The target is the phage gp6-like head-tail connector protein.

Target sequence: MITIDDVKAYLRIPYADDDTFITSLITAGYDYLRDAVDDFDDIYKANTIFAGKADLWVETMYVPPAYERREGAYDGENEMNYASRAMLTQLQLYKKG

Starting binder sequence: MSKAEADAKRREVHRRKVERWLDFFRNHPDFAGLSEEEIGELVVGQFFKEESRAEVREILEELA

Modelled complex:
């Protein structure tokens, strides 16, 4: 799973004030994938390529928009863009085994 | 962590993400019609904060 240190480096966050919130967003991102992808935990453990894609999706597509909404970004709506939906669909095609 | 160490870690995190997103777009049938230049601009514009975009463009040139 991704680390908070990697997320903070990616988003250029040099302070610890939001660490609990960022941790909760990471957890929520993986929970979203668990709901969207059958057998997520088994596939994640067994398939390095799948795990890498899941990590990328959480870190670059789920957490940043959610974090920016809390920081007072324009318009509170957060729409999943085409590329992030295309990756989610690809993750959903993976099978256990 | 020093400023130099933090900058190096950020660049390594950015490079890893650029590489994985390039691989995703190159191999996904919905994006098969995109040129390498179009893929690069999509990666820069969709997945990186404005203040990181110059660094990401440097990374893209290094990978080319």
């Amino acid at each position: 799973m991704i680390t908070i240190d990697d997320v903070k480096a990616y988003l250029r966050i040099p302070y610890a004030d939001d660490d609990t919130f960022i941790t909760s967003l990471i957890t929520a991102g993986y929970d979203y994938l668990r709901d969207a992808v059958d057998d997520f935990d088994d596939i994640y453990k067994a398939n390095t390529i799948f795990a890498g894609k899941a990590d990328l999706w959480v870190e670059t597509m789920y957490v940043p928009p959610a974090y920016e909404r809390r920081e007072g970004a324009y318009d509170g709506e957060n729409e999943m863009n085409y590329a992030s939906r295309a990756m989610l669909t690809q993750l959903q095609l993976y099978k256990k085994g | 962590m020093s400023k130099a160490e933090a900058d190096a870690k950020r660049r390594e995190v950015h490079r890893r993400k650029v590489e994985r997103w390039l691989d995703f777009f190159r191999n996904h049938p919905d994006f098969a019609g995109l040129s390498e230049e179009e893929i690069g601009e999509l990666v820069v514009g969709q997945f990186f904060k404005e203040e990181s975009r110059a660094e990401v463009r440097e990374i893209l040139e290094e990978l080319a």

Every structure and effect described here comes from a computed prediction, and none has been measured.

## Design 1

What happens on changing Arg10 to Met in the binder's first helix?

Result: The predicted effect is negative, and the model finds no reliable placement for the binder. Arg10 lies against the target's Arg12, so removing a like charge might seem helpful. The contacts do not explain the loss, and the starting design remains the running best.

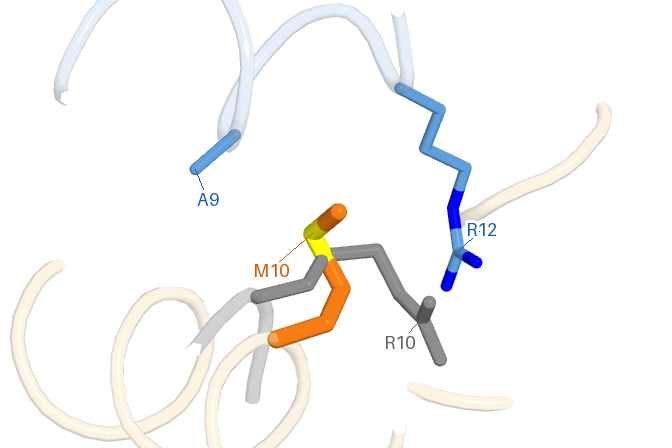
Arg10 to Met near the target's Ala9 and Arg12, with the old side chain gray, the new one orange and target residues blue. Only one of the repeated predictions is pictured each time, with dashes for its possible hydrogen bonds; the discussion ignores those that don't recur across predictions.

## Design 2

How does the binder respond to Lys17 to Leu, in the same helix?

Result: The modelled interaction gets much stronger. Leucine keeps lysine's packing against the target's Tyr10, Glu59 and Thr60, but gives up Leu56 and a salt bridge to Glu59. The binder's Arg16 now pairs with that glutamate. A nonpolar side chain probably suits this spot because burying a charge is costly. This becomes the running best.

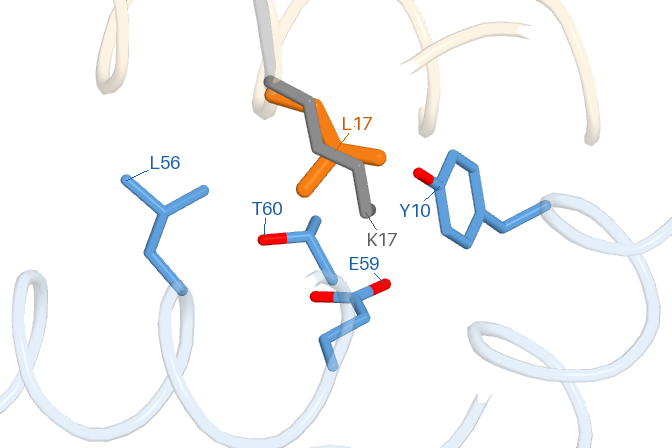
Lys17 to Leu with the target's Tyr10, Leu56, Glu59 and Thr60.

## Design 3

What follows from Ala6 to Phe in the binder's first helix, together with Ser52 to Asp in its third?

Result: The pair is predicted to strengthen binding. Alanine makes no lasting contact, whereas phenylalanine reaches the target's Lys8, Ala9, Arg12, Ile13 and Pro14, where a helix runs into a loop. Aspartate turns serine's hydrogen bond with the target's Arg12 into a salt bridge. Either could help, and both enter the running best.

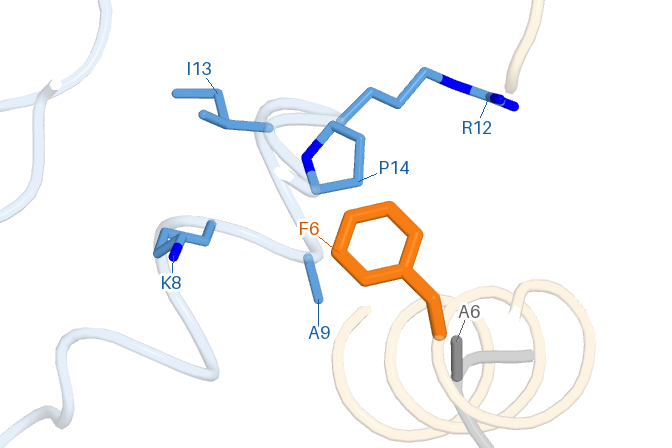
Ala6 to Phe with the target's Lys8, Ala9, Arg12, Ile13 and Pro14.

## Design 4

What do Asp7 to Glu and Lys9 to Tyr do in the binder's first helix?

Result: The modelled interaction gets weaker. Position 7 has no stable target contact either way. Tyrosine replaces lysine's salt bridge to the target's Asp6 with a hydrogen bond, and the binder's Val13 loses touch with that aspartate. The lost charge pair may matter, though neither change is isolated. Both are dropped.

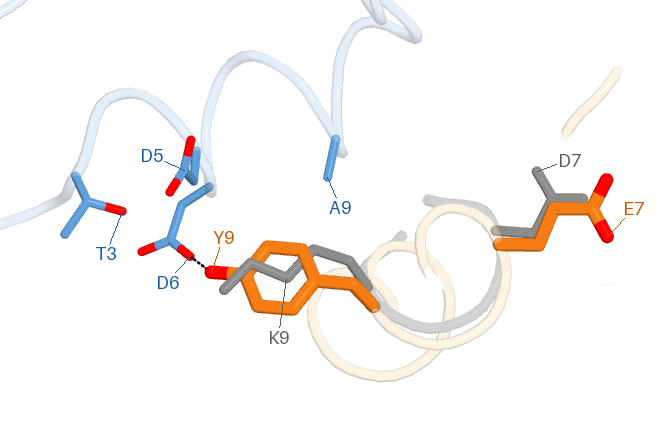
Lys9 to Tyr and Asp7 to Glu near the target's Asp5, Asp6 and Ala9.

## Design 5

And if Lys9 to Tyr comes with Trp21 to Leu, farther along that helix?

Result: Predicted binding is about unchanged. Tyrosine again hydrogen-bonds to the target's Asp6. Leucine keeps tryptophan's contact with the target's Leu56, but loses Met61, Met87 and a hydrogen bond to Thr60. The changes might offset each other, and the running best stands.

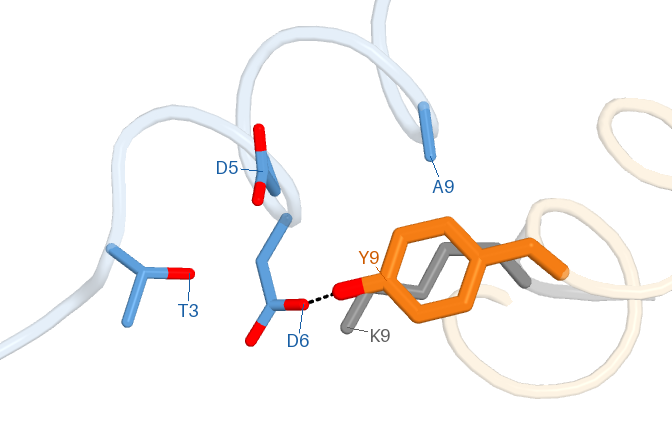
Lys9 to Tyr near the target's Asp5, Asp6 and Ala9.

## Design 6

How does the binder fare with Phe6 to Asp and Asp52 to Glu?

Result: The predicted effect is strongly negative, with no dependable bound arrangement. Both original residues touch the target's Arg12. A small, charged aspartate probably cannot replace the ring's packing, though the longer glutamate may also fit poorly. Neither is kept.

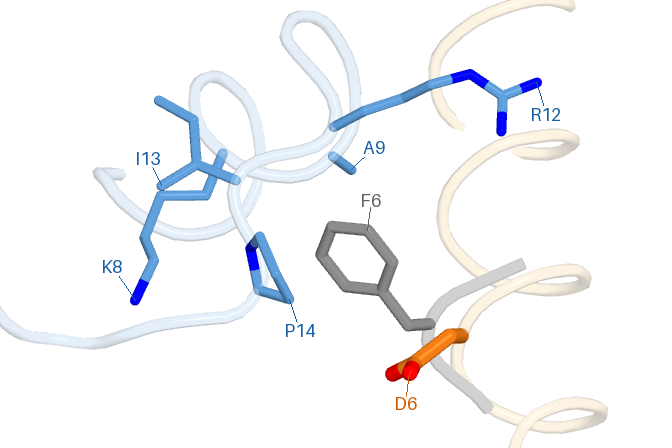
Phe6 to Asp with the target's Lys8, Ala9, Arg12, Ile13 and Pro14.

## Design 7

What about Phe6 to Tyr with Arg16 to Lys, both in the binder's first helix?

Result: The modelled interaction gets much weaker. Tyrosine only grazes the patch phenylalanine covers, perhaps because its hydroxyl is hard to accommodate. Lysine keeps the salt bridge to the target's Asp6 but loses arginine's link to Glu59. Either could be responsible, and both are discarded.

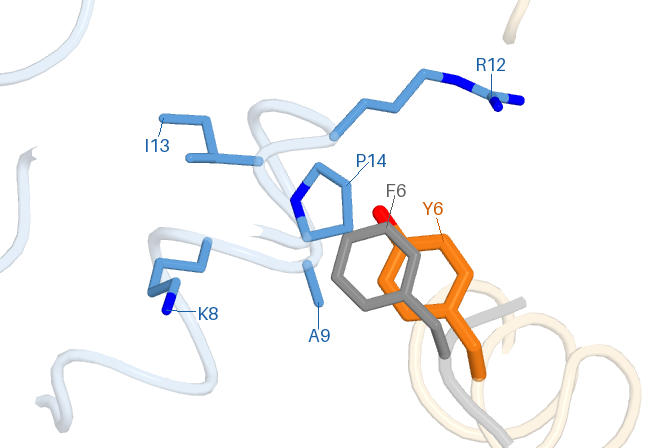
Phe6 to Tyr with the target's Lys8, Ala9, Arg12 and Ile13.

## Design 8

What comes of Arg20 to Gly with Trp21 to Leu, neighbors in the binder's first helix?

Result: Together they are predicted to strengthen binding. Glycine nearly gives up arginine's contact with the target's Leu56, while leucine retains only that contact from tryptophan's set. Elsewhere, the binder's His28 gains a hydrogen bond to the backbone of the target's Ala86 and packs against Gln90. Less bulk may let the surfaces settle together, though neither change earns the credit alone. Both join the running best.

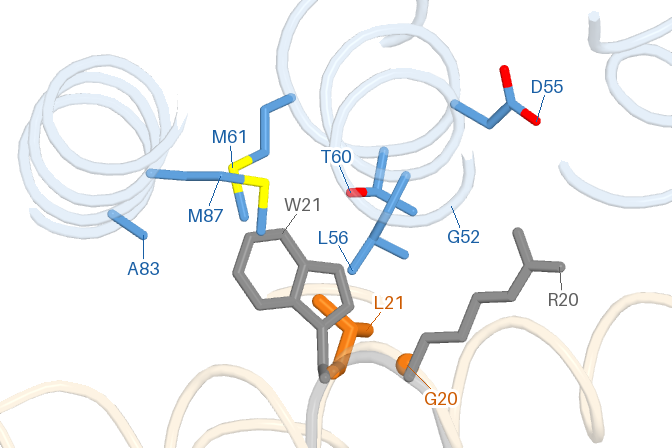
Trp21 to Leu and Arg20 to Gly near the target's Leu56, Thr60, Met61 and Met87.

## Design 9

What is the effect of Phe6 to Leu with Phe47 to Met, the latter in the binder's second helix?

Result: Predicted binding weakens sharply, and the binder shifts position. Leucine reaches only the target's Ala9. Phe47 packs against the target's Thr60, Met61 and Met80 and makes a backbone hydrogen bond to Tyr10, whereas methionine just brushes Met61. Either ring may be an anchor, and both stay.

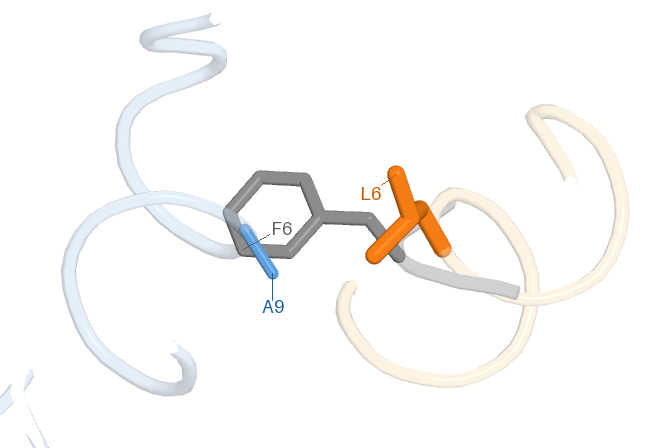
Phe6 to Leu beside the target's Ala9, with the two designs superimposed.

## Design 10

How do Phe6 to Trp and Lys49 to Leu, the latter in a binder loop, affect things?

Result: The predicted effect is roughly neutral. Tryptophan holds the target's Lys8, Ala9 and Pro14 but loses Arg12 and Ile13. Leucine trades a hydrogen bond to the backbone of the target's Leu11 for packing on Leu11 and Arg12. A larger ring seems tolerable in this pairing, but the running best stands.

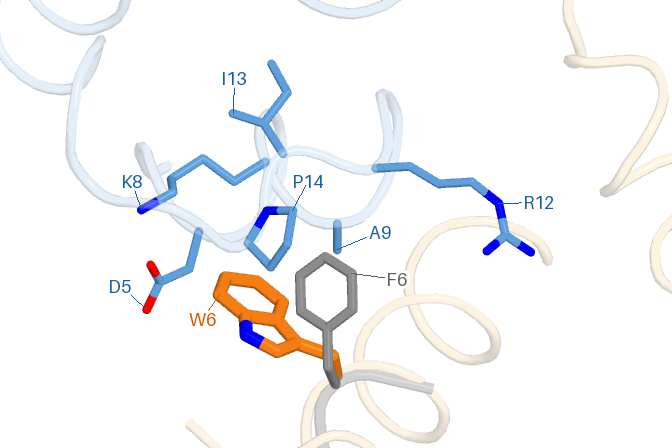
Phe6 to Trp with the target's Lys8, Ala9, Arg12, Ile13 and Pro14.

## Design 11

What does Phe31 to Ala do, in the loop after the binder's first helix?

Result: It is predicted to weaken binding. The ring's contact with the target's Tyr82 disappears, as does the hydrogen bond from the binder's His28 to the target's Ala86. Phenylalanine may both pack and steady this loop, and it stays.

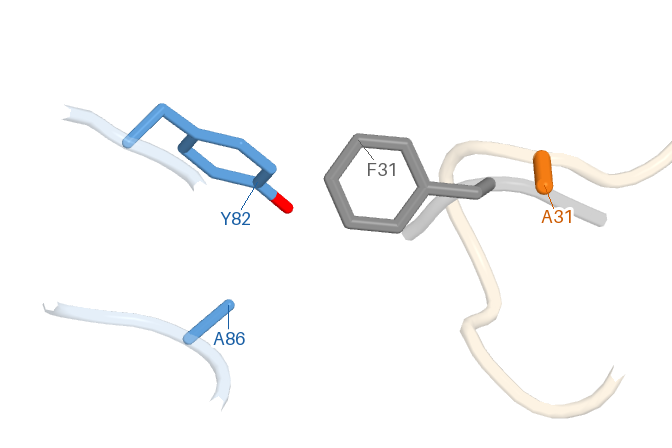
Phe31 to Ala near the target's Tyr82 and Ala86.

## Design 12

What happens with Leu21 to Asp in the binder's first helix?

Result: The predicted effect is severely negative, and the binder's placement becomes uncertain. Leucine rests against the target's Leu56, where a carboxylate would probably lose water without gaining a partner. Leucine is retained.

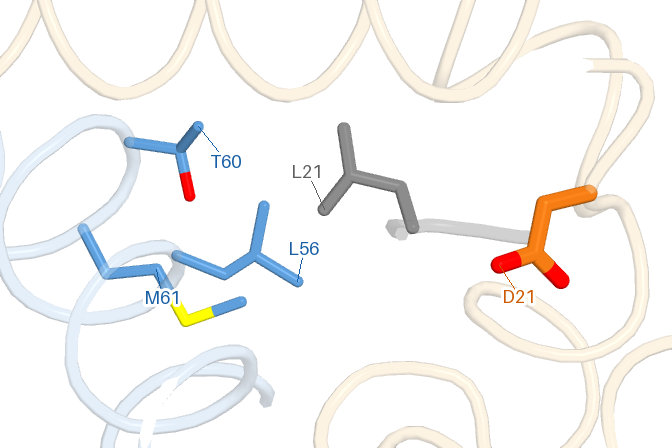
Leu21 to Asp, overlaid on the earlier design's pose, near the target's Leu56, Thr60 and Met61.

## Design 13

How does the binder respond to Phe6 to Ile alone?

Result: The modelled interaction gets far weaker. Isoleucine makes no lasting target contact, and the binder's Lys9, Arg10 and Val13 lose some packing too. Being nonpolar is apparently not enough here, so phenylalanine stays.

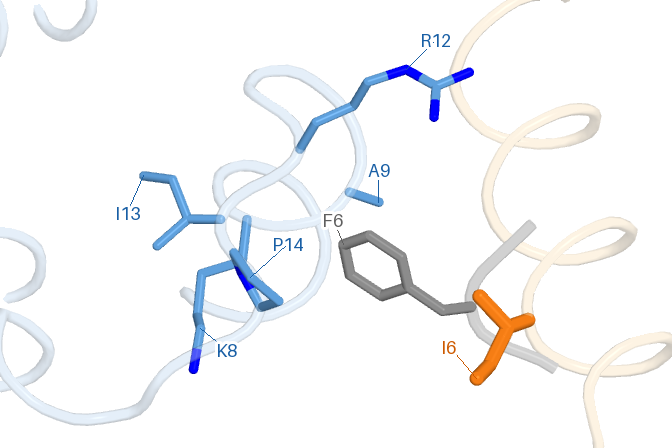
Phe6 to Ile with the target's Lys8, Ala9, Arg12, Ile13 and Pro14.

## Design 14

What follows from Glu51 to Arg in the binder's third helix?

Result: Predicted binding hardly moves. Both side chains lie against the target's Arg12, and the new like charge brings no evident penalty, perhaps because water screens it. The running best keeps glutamate.

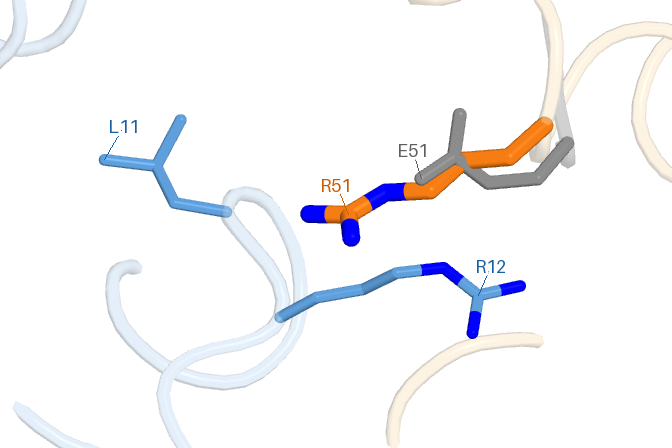
Glu51 to Arg beside the target's Leu11 and Arg12.

## Design 15

What about Lys9 to Glu in the binder's first helix?

Result: The change is predicted to weaken binding. Lysine's packing and its salt bridge to the target's Asp6 give way to a negative charge beside Asp5 and Asp6. Repulsion is a likely cause, and lysine stays.

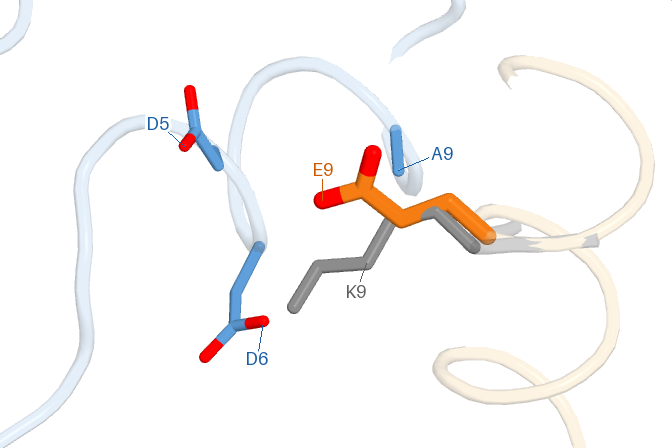
Lys9 to Glu near the target's Asp5, Asp6 and Ala9.

## Design 16

How does Phe24 to Ile fare, late in the binder's first helix?

Result: The predicted effect is strongly negative. Isoleucine still touches the target's Ala86 and Met87 but loses Gln90. The binder shifts, breaking the salt bridge between its Arg16 and the target's Asp6. The ring may hold the whole helix in register, and it is kept.

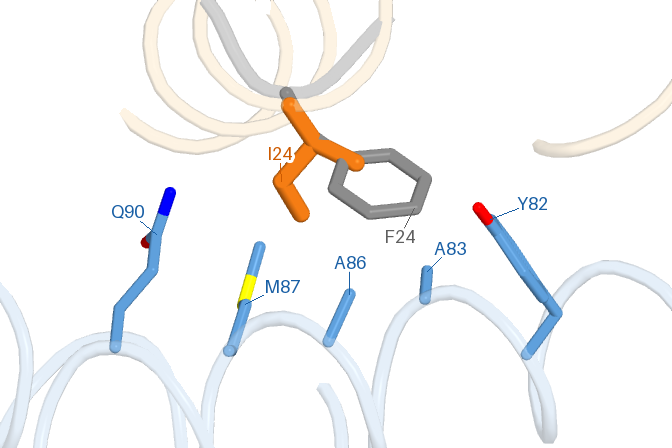
Phe24 to Ile near the target's Ala86, Met87 and Gln90, with the two designs superimposed.

## Design 17

What do Phe6 to His and Leu21 to Ile do together?

Result: They are predicted to weaken binding greatly. Histidine, smaller and more polar, loses phenylalanine's contacts, while isoleucine still meets the target's Leu56. That points toward position 6 without proving it. Neither change is kept.

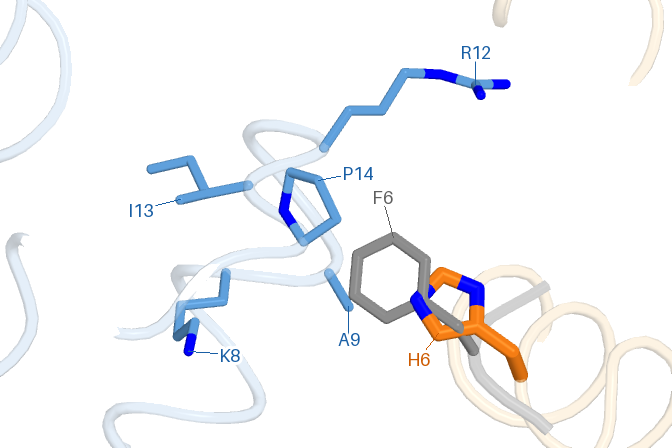
Phe6 to His with the target's Lys8, Ala9, Arg12, Ile13 and Pro14.

## Design 18

What happens with Phe6 to Met alone?

Result: The modelled interaction gets much weaker. Methionine finds no stable contact, and packing by the binder's Lys9, Arg10 and Val13 thins. A flexible chain seems a poor substitute for a broad, flat ring, so the running best stands.

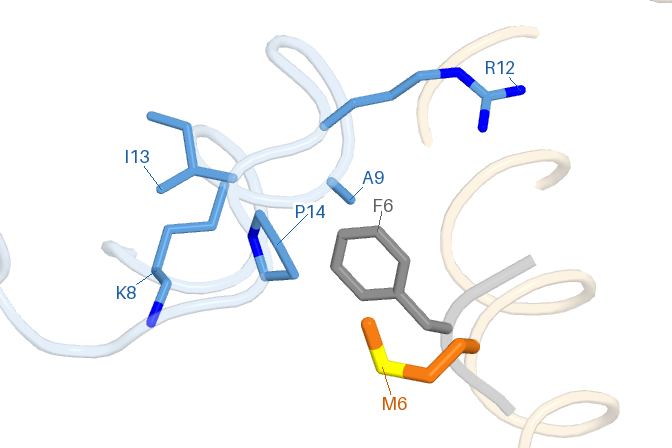
Phe6 to Met with the target's Lys8, Ala9, Arg12, Ile13 and Pro14.

## What this target wants

The overall best is Design 8, with a confidently modelled interface and much stronger predicted binding than the start. It carries Ala6 to Phe, Lys17 to Leu, Arg20 to Gly, Trp21 to Leu and Ser52 to Asp.

Final binder sequence: MSKAEFDAKRREVHRRLVEGLLDFFRNHPDFAGLSEEEIGELVVGQFFKEEDRAEVREILEELA

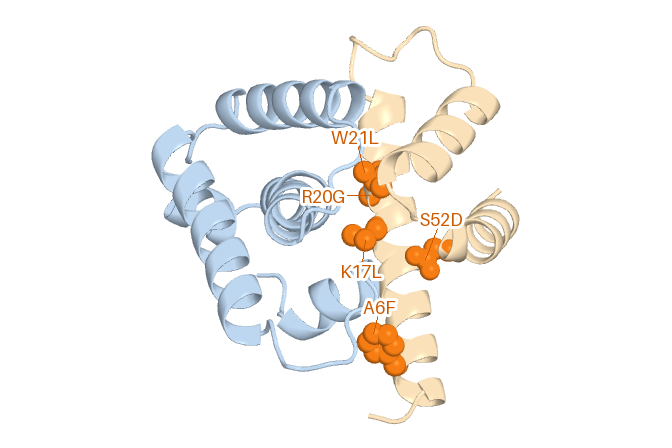
The whole final complex, with the target pale blue, the binder pale orange and side chains that differ from the start as orange spheres.

The predictions favor a large, nonpolar aromatic ring at binder position 6, covering the target's Lys8, Ala9 and Arg12 through Pro14. They also favor phenylalanine at 24, against the target's Ala86, Met87 and Gln90, at 31, against Tyr82, and less certainly at 47, against Met61. Leucine suits binder position 17, beside the target's Tyr10 and Thr60. Leucine at 21 with glycine at 20 does well opposite its Leu56.

Around this packing, the favored design sets the binder's Lys9 and Arg16 against the target's Asp6, with Arg16 also reaching Glu59, and the binder's Asp52 against the target's Arg12. Binder position 51 tolerates either charge. The predictions argue against acids at binder positions 9 and 21, methionine at 10 in the starting design, and giving up the rings at 6, 24 or 31.